The target is a YCII-related domain-containing protein from an Actinomycetes bacterium, possibly just one domain of it.

Target sequence: MRDAKTVALVLRGHAWRDELTMREQAEIGGHLGLMVRLSREGVIEAAGPFSLPDERLEGDALGFILFADADLETATQALEDDPARAAGTVAYKVLPWYR

The binder is a 125-residue nanobody with this starting sequence: QVQLVESGGGVVQTGDSLMLSCTVSGHTPFTHLKGWFRQTPRKQREFVAAILPYGDGTIYGNSVKGRFTVSRDNAKNMVYLRMNSLKPEDTAVYFCAVIRLGLGPIESESAVAYWGQGTQVTVSS

Numbering runs sequentially along each chain, without an antibody scheme. The target's site combines helical residues (including M22, R23, L32, M35, V36 and R40), strand residues (E45, A46, A47 and P49) and a loop bearing P53 and E55. It thus mixes hydrophobic surface with charged groups. All structures and binding outcomes here are computed, not measured.

## Trial 1

Problem: In the binder's CDR3, L101 rests against target M35 and V36, while L103 grazes target A46. Is L101T with L103M positive, negative or null for predicted affinity?

Solution: Negative, most likely, so the starting design remains the current lead. The variant cannot be placed reliably. Smaller, polar threonine may cover the hydrophobic patch poorly, but either mutation could be responsible.

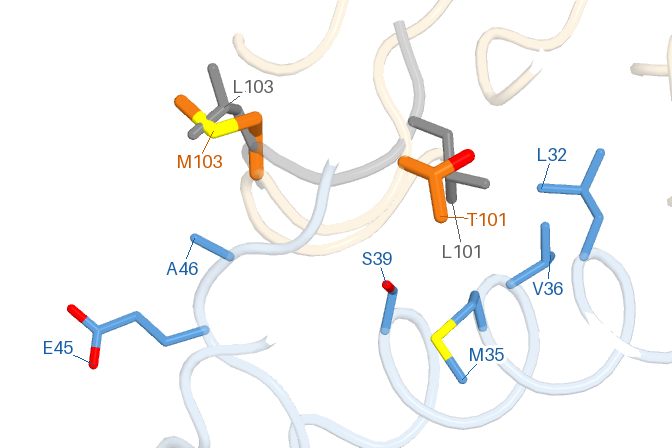
L101T and L103M near target M35, V36 and A46, with old side chains gray, new ones orange and target residues blue. Here and below, any dashes link polar atoms that lie close in one sampled model; the discussion ignores those that don't recur across predictions.

## Trial 2

Problem: Binder P29, in CDR1, brushes target E55. True or false: P29F would boost predicted affinity.

Solution: False; it stays about level, and the mutation is dropped. The phenylalanine reaches target P53, but that contact apparently adds little here.

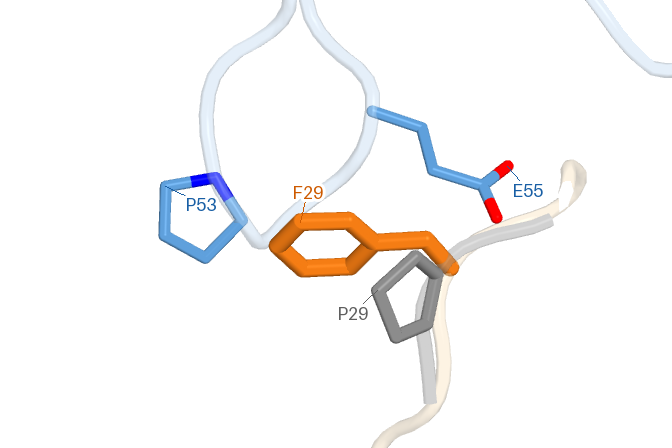
P29F beside target P53 and E55.

## Trial 3

Problem: L101F enlarges the binder residue lying against target M35 and V36. Is modelled binding stronger or weaker?

Solution: Stronger, and this becomes the current lead. F101 keeps both contacts and adds target L32, S39 and A47. The ring probably fills the space between helix and strand more fully.

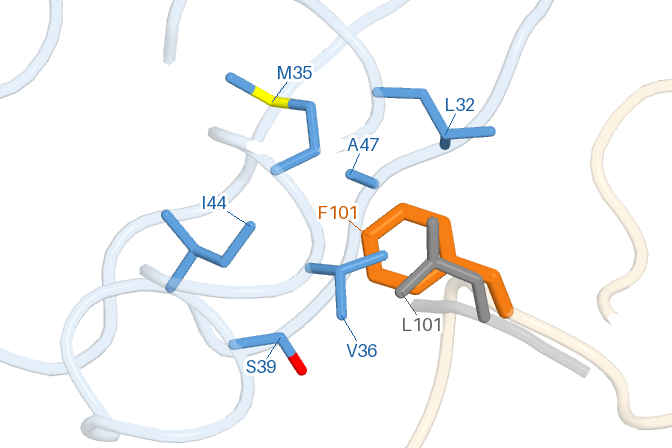
L101F among target L32, M35, V36, S39 and A47.

## Trial 4

Problem: In CDR3, G102 forms a backbone-to-backbone hydrogen bond with target A47, and E107 a salt bridge with target R40. Would you expect G102L with E107G to make a better or a worse binder?

Solution: A far worse one, by prediction, with no dependable binding arrangement. Leucine may crowd the backbone pairing, and glycine cannot form the salt bridge; their separate costs are unknown.

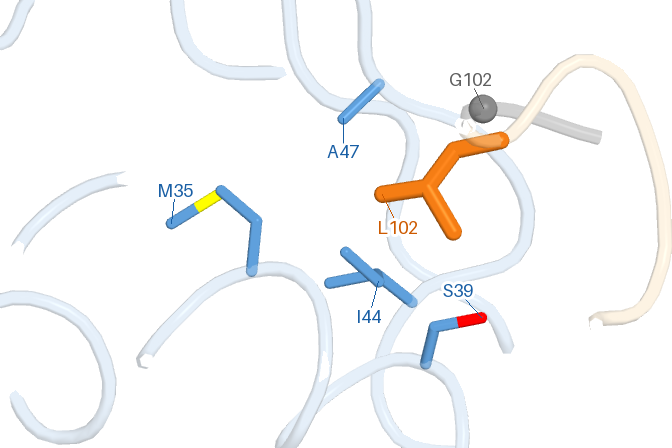
G102L near target M35, S39, I44 and A47.

## Trial 5

Problem: Binder F30, in CDR1, touches target M22, R23, P49 and E55, and its backbone hydrogen-bonds to E55. Rate F30I as positive, negative or null for predicted affinity.

Solution: Null, most likely, so F30 stays. Isoleucine keeps the hydrogen bond and target M22 and R23, trading the other packing for target I28. A different hydrophobic shape seems acceptable.

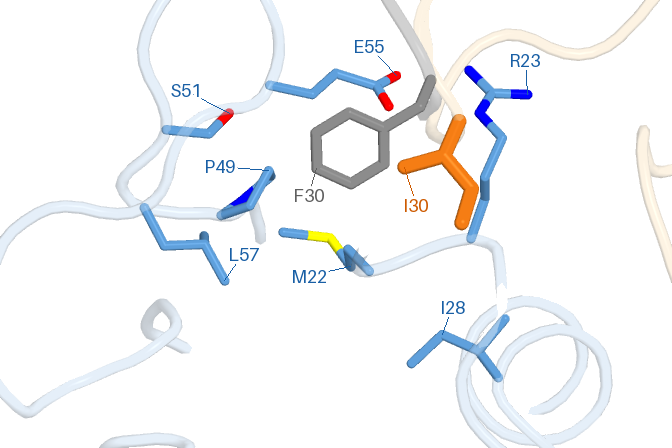
F30I with target M22, R23, I28, P49 and E55.

## Trial 6

Problem: Binder T31, in CDR1, meets target P49, and binder L52, in CDR2, meets target L32 and V36. True or false: T31I with L52F would raise computed affinity.

Solution: False; it falls sharply, and neither mutation is kept. No trustworthy complex emerges. Both substitutions add bulk, so crowding at either position is plausible.

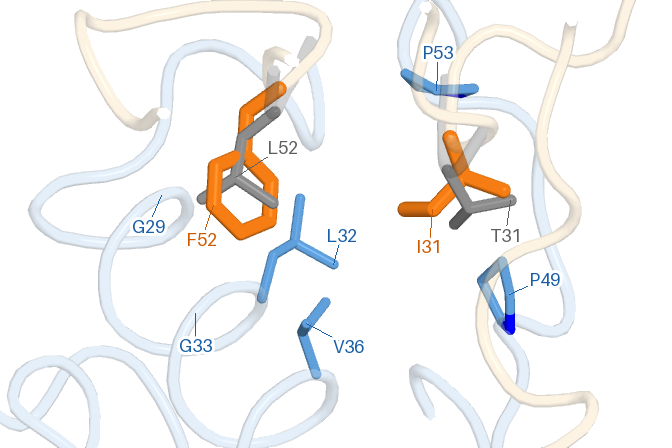
T31I and L52F near target L32, V36 and P49.

## Trial 7

Problem: Binder I59, in CDR2, lies against target V36 and R40, and binder E107 pairs with that same arginine. With I59L and E107N, is predicted binding stronger or weaker?

Solution: Much weaker, and the binder's placement is uncertain. This is the second rejected pair that removes E107's charge, suggesting the salt bridge matters, though reshaping position 59 may also hurt.

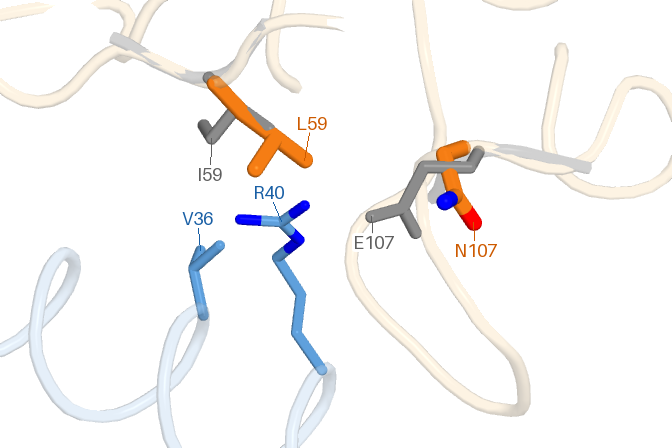
I59L and E107N overlaid on the earlier design's pose, beside target V36 and R40.

## Trial 8

Problem: F30K replaces the binder ring that contacts target M22, R23, P49 and E55. Could you assess whether the predicted binder is better or worse?

Solution: Far worse, with no reliable fit, so F30 remains. Since isoleucine is tolerated, the likely trouble is placing a positive charge among hydrophobic groups and near target R23.

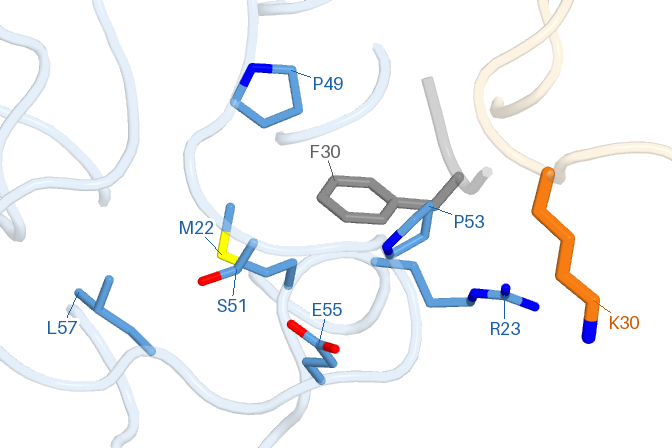
F30K amid target M22, R23, P49 and E55.

## Trial 9

Problem: Binder F30 has those same contacts, while Y54, in CDR2, leans on target R23 and L32. Rate F30Y with Y54L as positive, negative or null for modelled affinity.

Solution: Positive, most likely, and both join the current lead. Y30 keeps the old contacts and adds target L32; L54 keeps its neighbours and adds target G29. Leucine may sit more snugly against the helix at that glycine, but this trial alone cannot divide the credit.

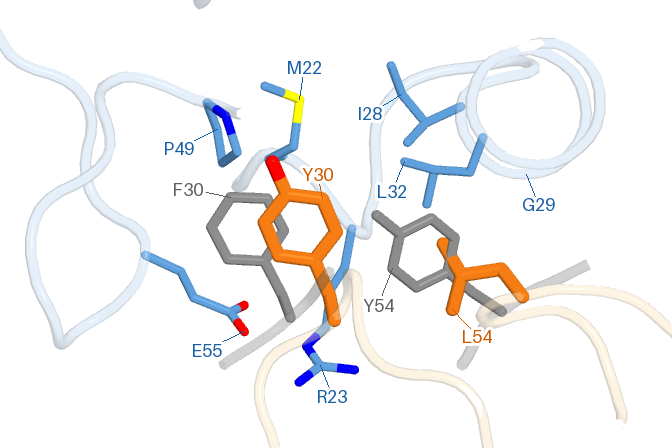
F30Y and Y54L with target M22, R23, G29, L32 and P49.

## Trial 10

Problem: Binder L103 only skims target E45 and A46. True or false: L103V would boost predicted affinity.

Solution: False; it drops steeply, and leucine stays. Valine makes no consistent contact. Binder T28 also loses its backbone hydrogen bond to target R23, and Y30 loses its packing with target P49 and its bond to target E55. L103 may help position the whole binder.

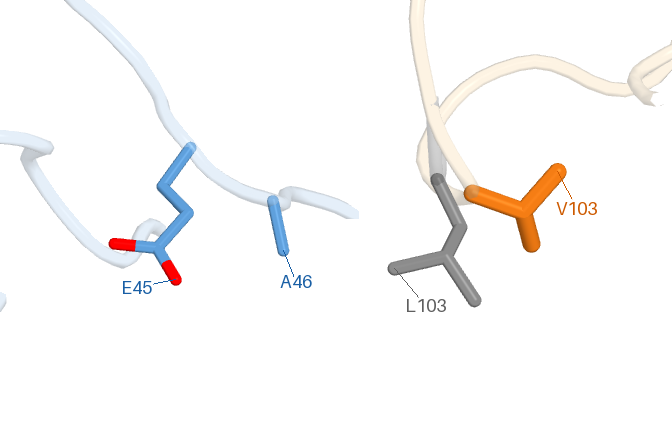
L103V beside target E45 and A46.

## Trial 11

Problem: Binder L52 now touches target V36, and L54 touches target R23, G29 and L32. Pick the word for predicted binding with L52E and L54R: stronger or weaker?

Solution: Weaker by far, so both leucines stay. The variant finds no convincing position. Either charge could be costly to bury against the helix, and arginine may also repel target R23.

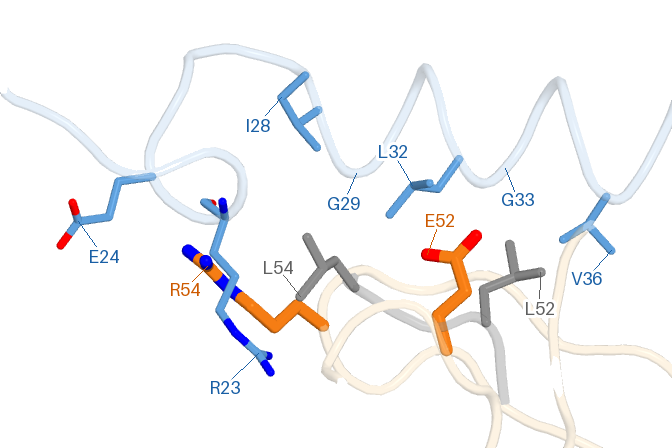
L52E and L54R overlaid on the earlier design's pose, near target R23, G29, L32 and V36.

## Trial 12

Problem: Binder P29 lightly contacts target R23 and E55; A111, in CDR3, has no lasting target contact. Would you predict a better or a worse binder from P29F with A111S?

Solution: A better binder is predicted, and it becomes the current lead. F29 lies against target P49, P53 and E55, while S111 remains unengaged. The ring makes broader contact than in trial 2, perhaps because the intervening mutations alter how CDR1 sits.

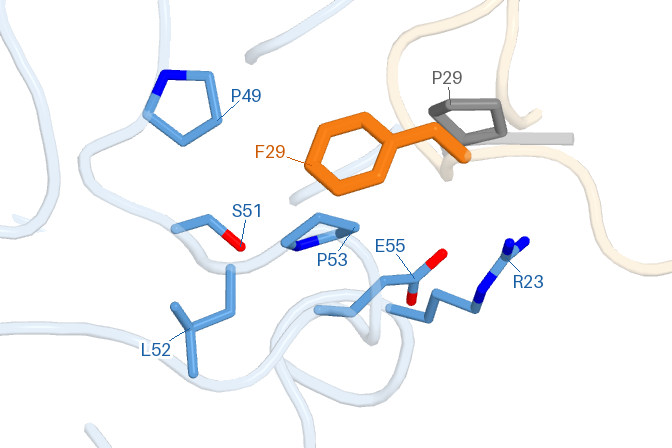
P29F near target R23, P49, P53 and E55.

## Trial 13

Problem: Binder G57, in CDR2, has no regular partner on the target. Is G57E positive, negative or null for computed affinity?

Solution: Strongly negative, most likely, so glycine stays. E57 gains a salt bridge to target R37, but CDR1 rearranges. Despite new contacts there, binder H27 loses its hydrogen bond to target E55, and F29 leaves target P49 and E55. The new bridge, or the loss of glycine's flexibility, may pull the binder out of line.

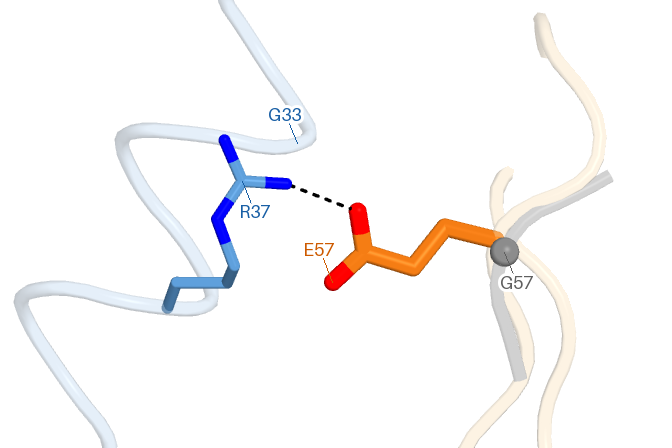
G57E beside target G33 and R37.

## Trial 14

Problem: In the current lead, L103 just brushes target A46. True or false: L103V would raise predicted affinity in this background.

Solution: False; it again falls sharply and is discarded. Valine loses touch with the target, and binder H27, F29 and Y30 lose interactions with target E55. CDR1 gains other contacts, but binder K34 approaches the like-charged target R23. The repeat supports an indirect, structural role for leucine.

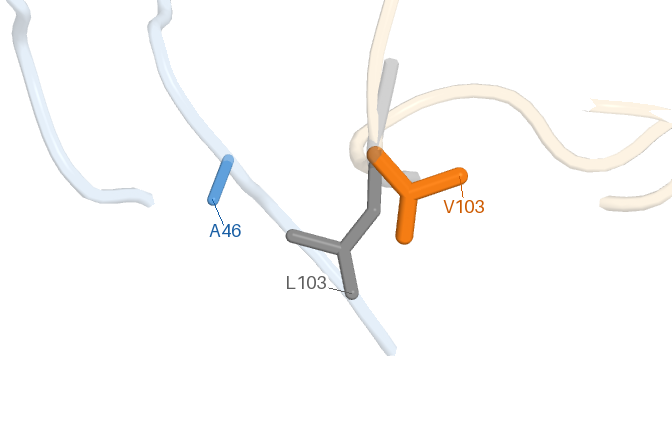
L103V beside target A46.

## Trial 15

Problem: F29P removes the binder ring resting on target P49, P53 and E55. Is modelled binding stronger or weaker?

Solution: Weaker, so F29 is retained. Proline only grazes target R23 and E55, although binder L54 regains contact with that arginine. Because S111 is unchanged, this reversal isolates a benefit from F29, probably its broader packing.

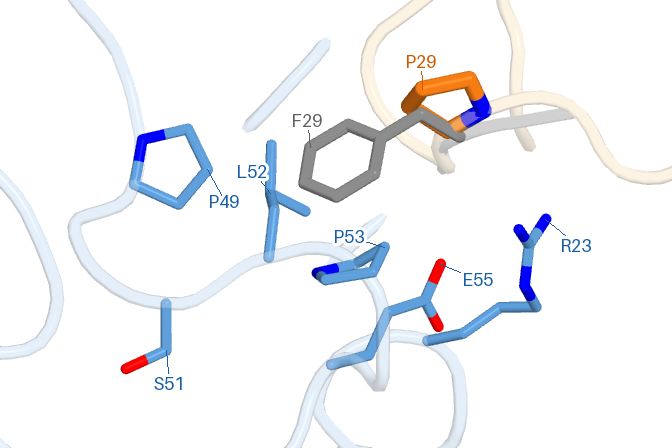
F29P near target R23, P49, P53 and E55.

## Trial 16

Problem: Binder Y30 contacts target M22, R23, L32, P49 and E55. Could you judge whether Y30F makes a better or a worse predicted binder?

Solution: Neither; it stays comparable, and Y30 is kept. Phenylalanine preserves those contacts and the backbone hydrogen bond, though binder F29 slips off target P53. The hydroxyl seems dispensable, hinting that Y54L contributes more to the gain in trial 9.

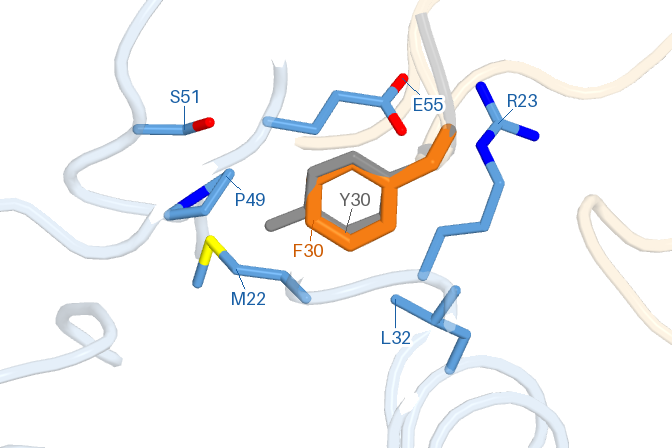
Y30F among target M22, R23, L32, P49 and E55.

## What the target wants

The best design comes from trial 12 and carries P29F, F30Y, Y54L, L101F and A111S. It is predicted to bind far better than the start, with a confidently modelled interface.

Final sequence: QVQLVESGGGVVQTGDSLMLSCTVSGHTFYTHLKGWFRQTPRKQREFVAAILPLGDGTIYGNSVKGRFTVSRDNAKNMVYLRMNSLKPEDTAVYFCAVIRFGLGPIESESSVAYWGQGTQVTVSS

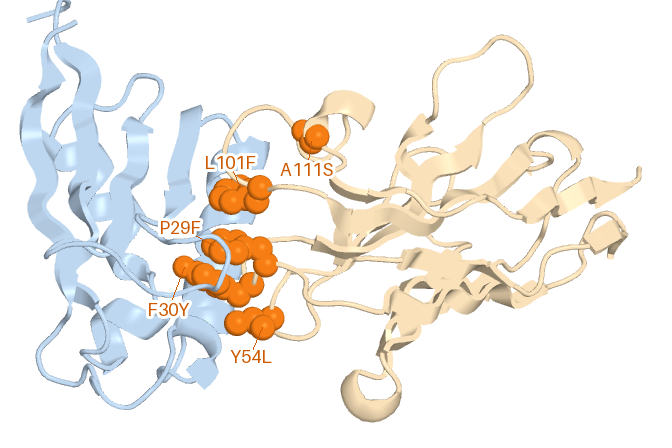
The final complex, with the target pale blue, the binder pale orange and side chains that differ from the start as orange spheres.

The predictions favor broad hydrophobic coverage. That means phenylalanine at binder position 101 against target M35, V36 and A47, and, in this background, another at 29 against target P49 and P53. Binder position 30 suits a hydrophobic or aromatic side chain, while leucines at 52 and 54 cover the target helix.

The favored design also keeps its polar links: binder G102 to the backbone of target A47, E107 to target R40, and CDR1 to target R23 and E55. Binder T31 and I59 supply further packing. Evidence for positions 31, 52, 54, 59, 102 and 107 comes only from paired mutations, so their individual needs are less certain.

The predictions argue against charges in the hydrophobic contacts, and against glutamate at binder position 57 or valine at 103, where the original glycine and leucine hardly meet the target yet appear to keep the interface aligned.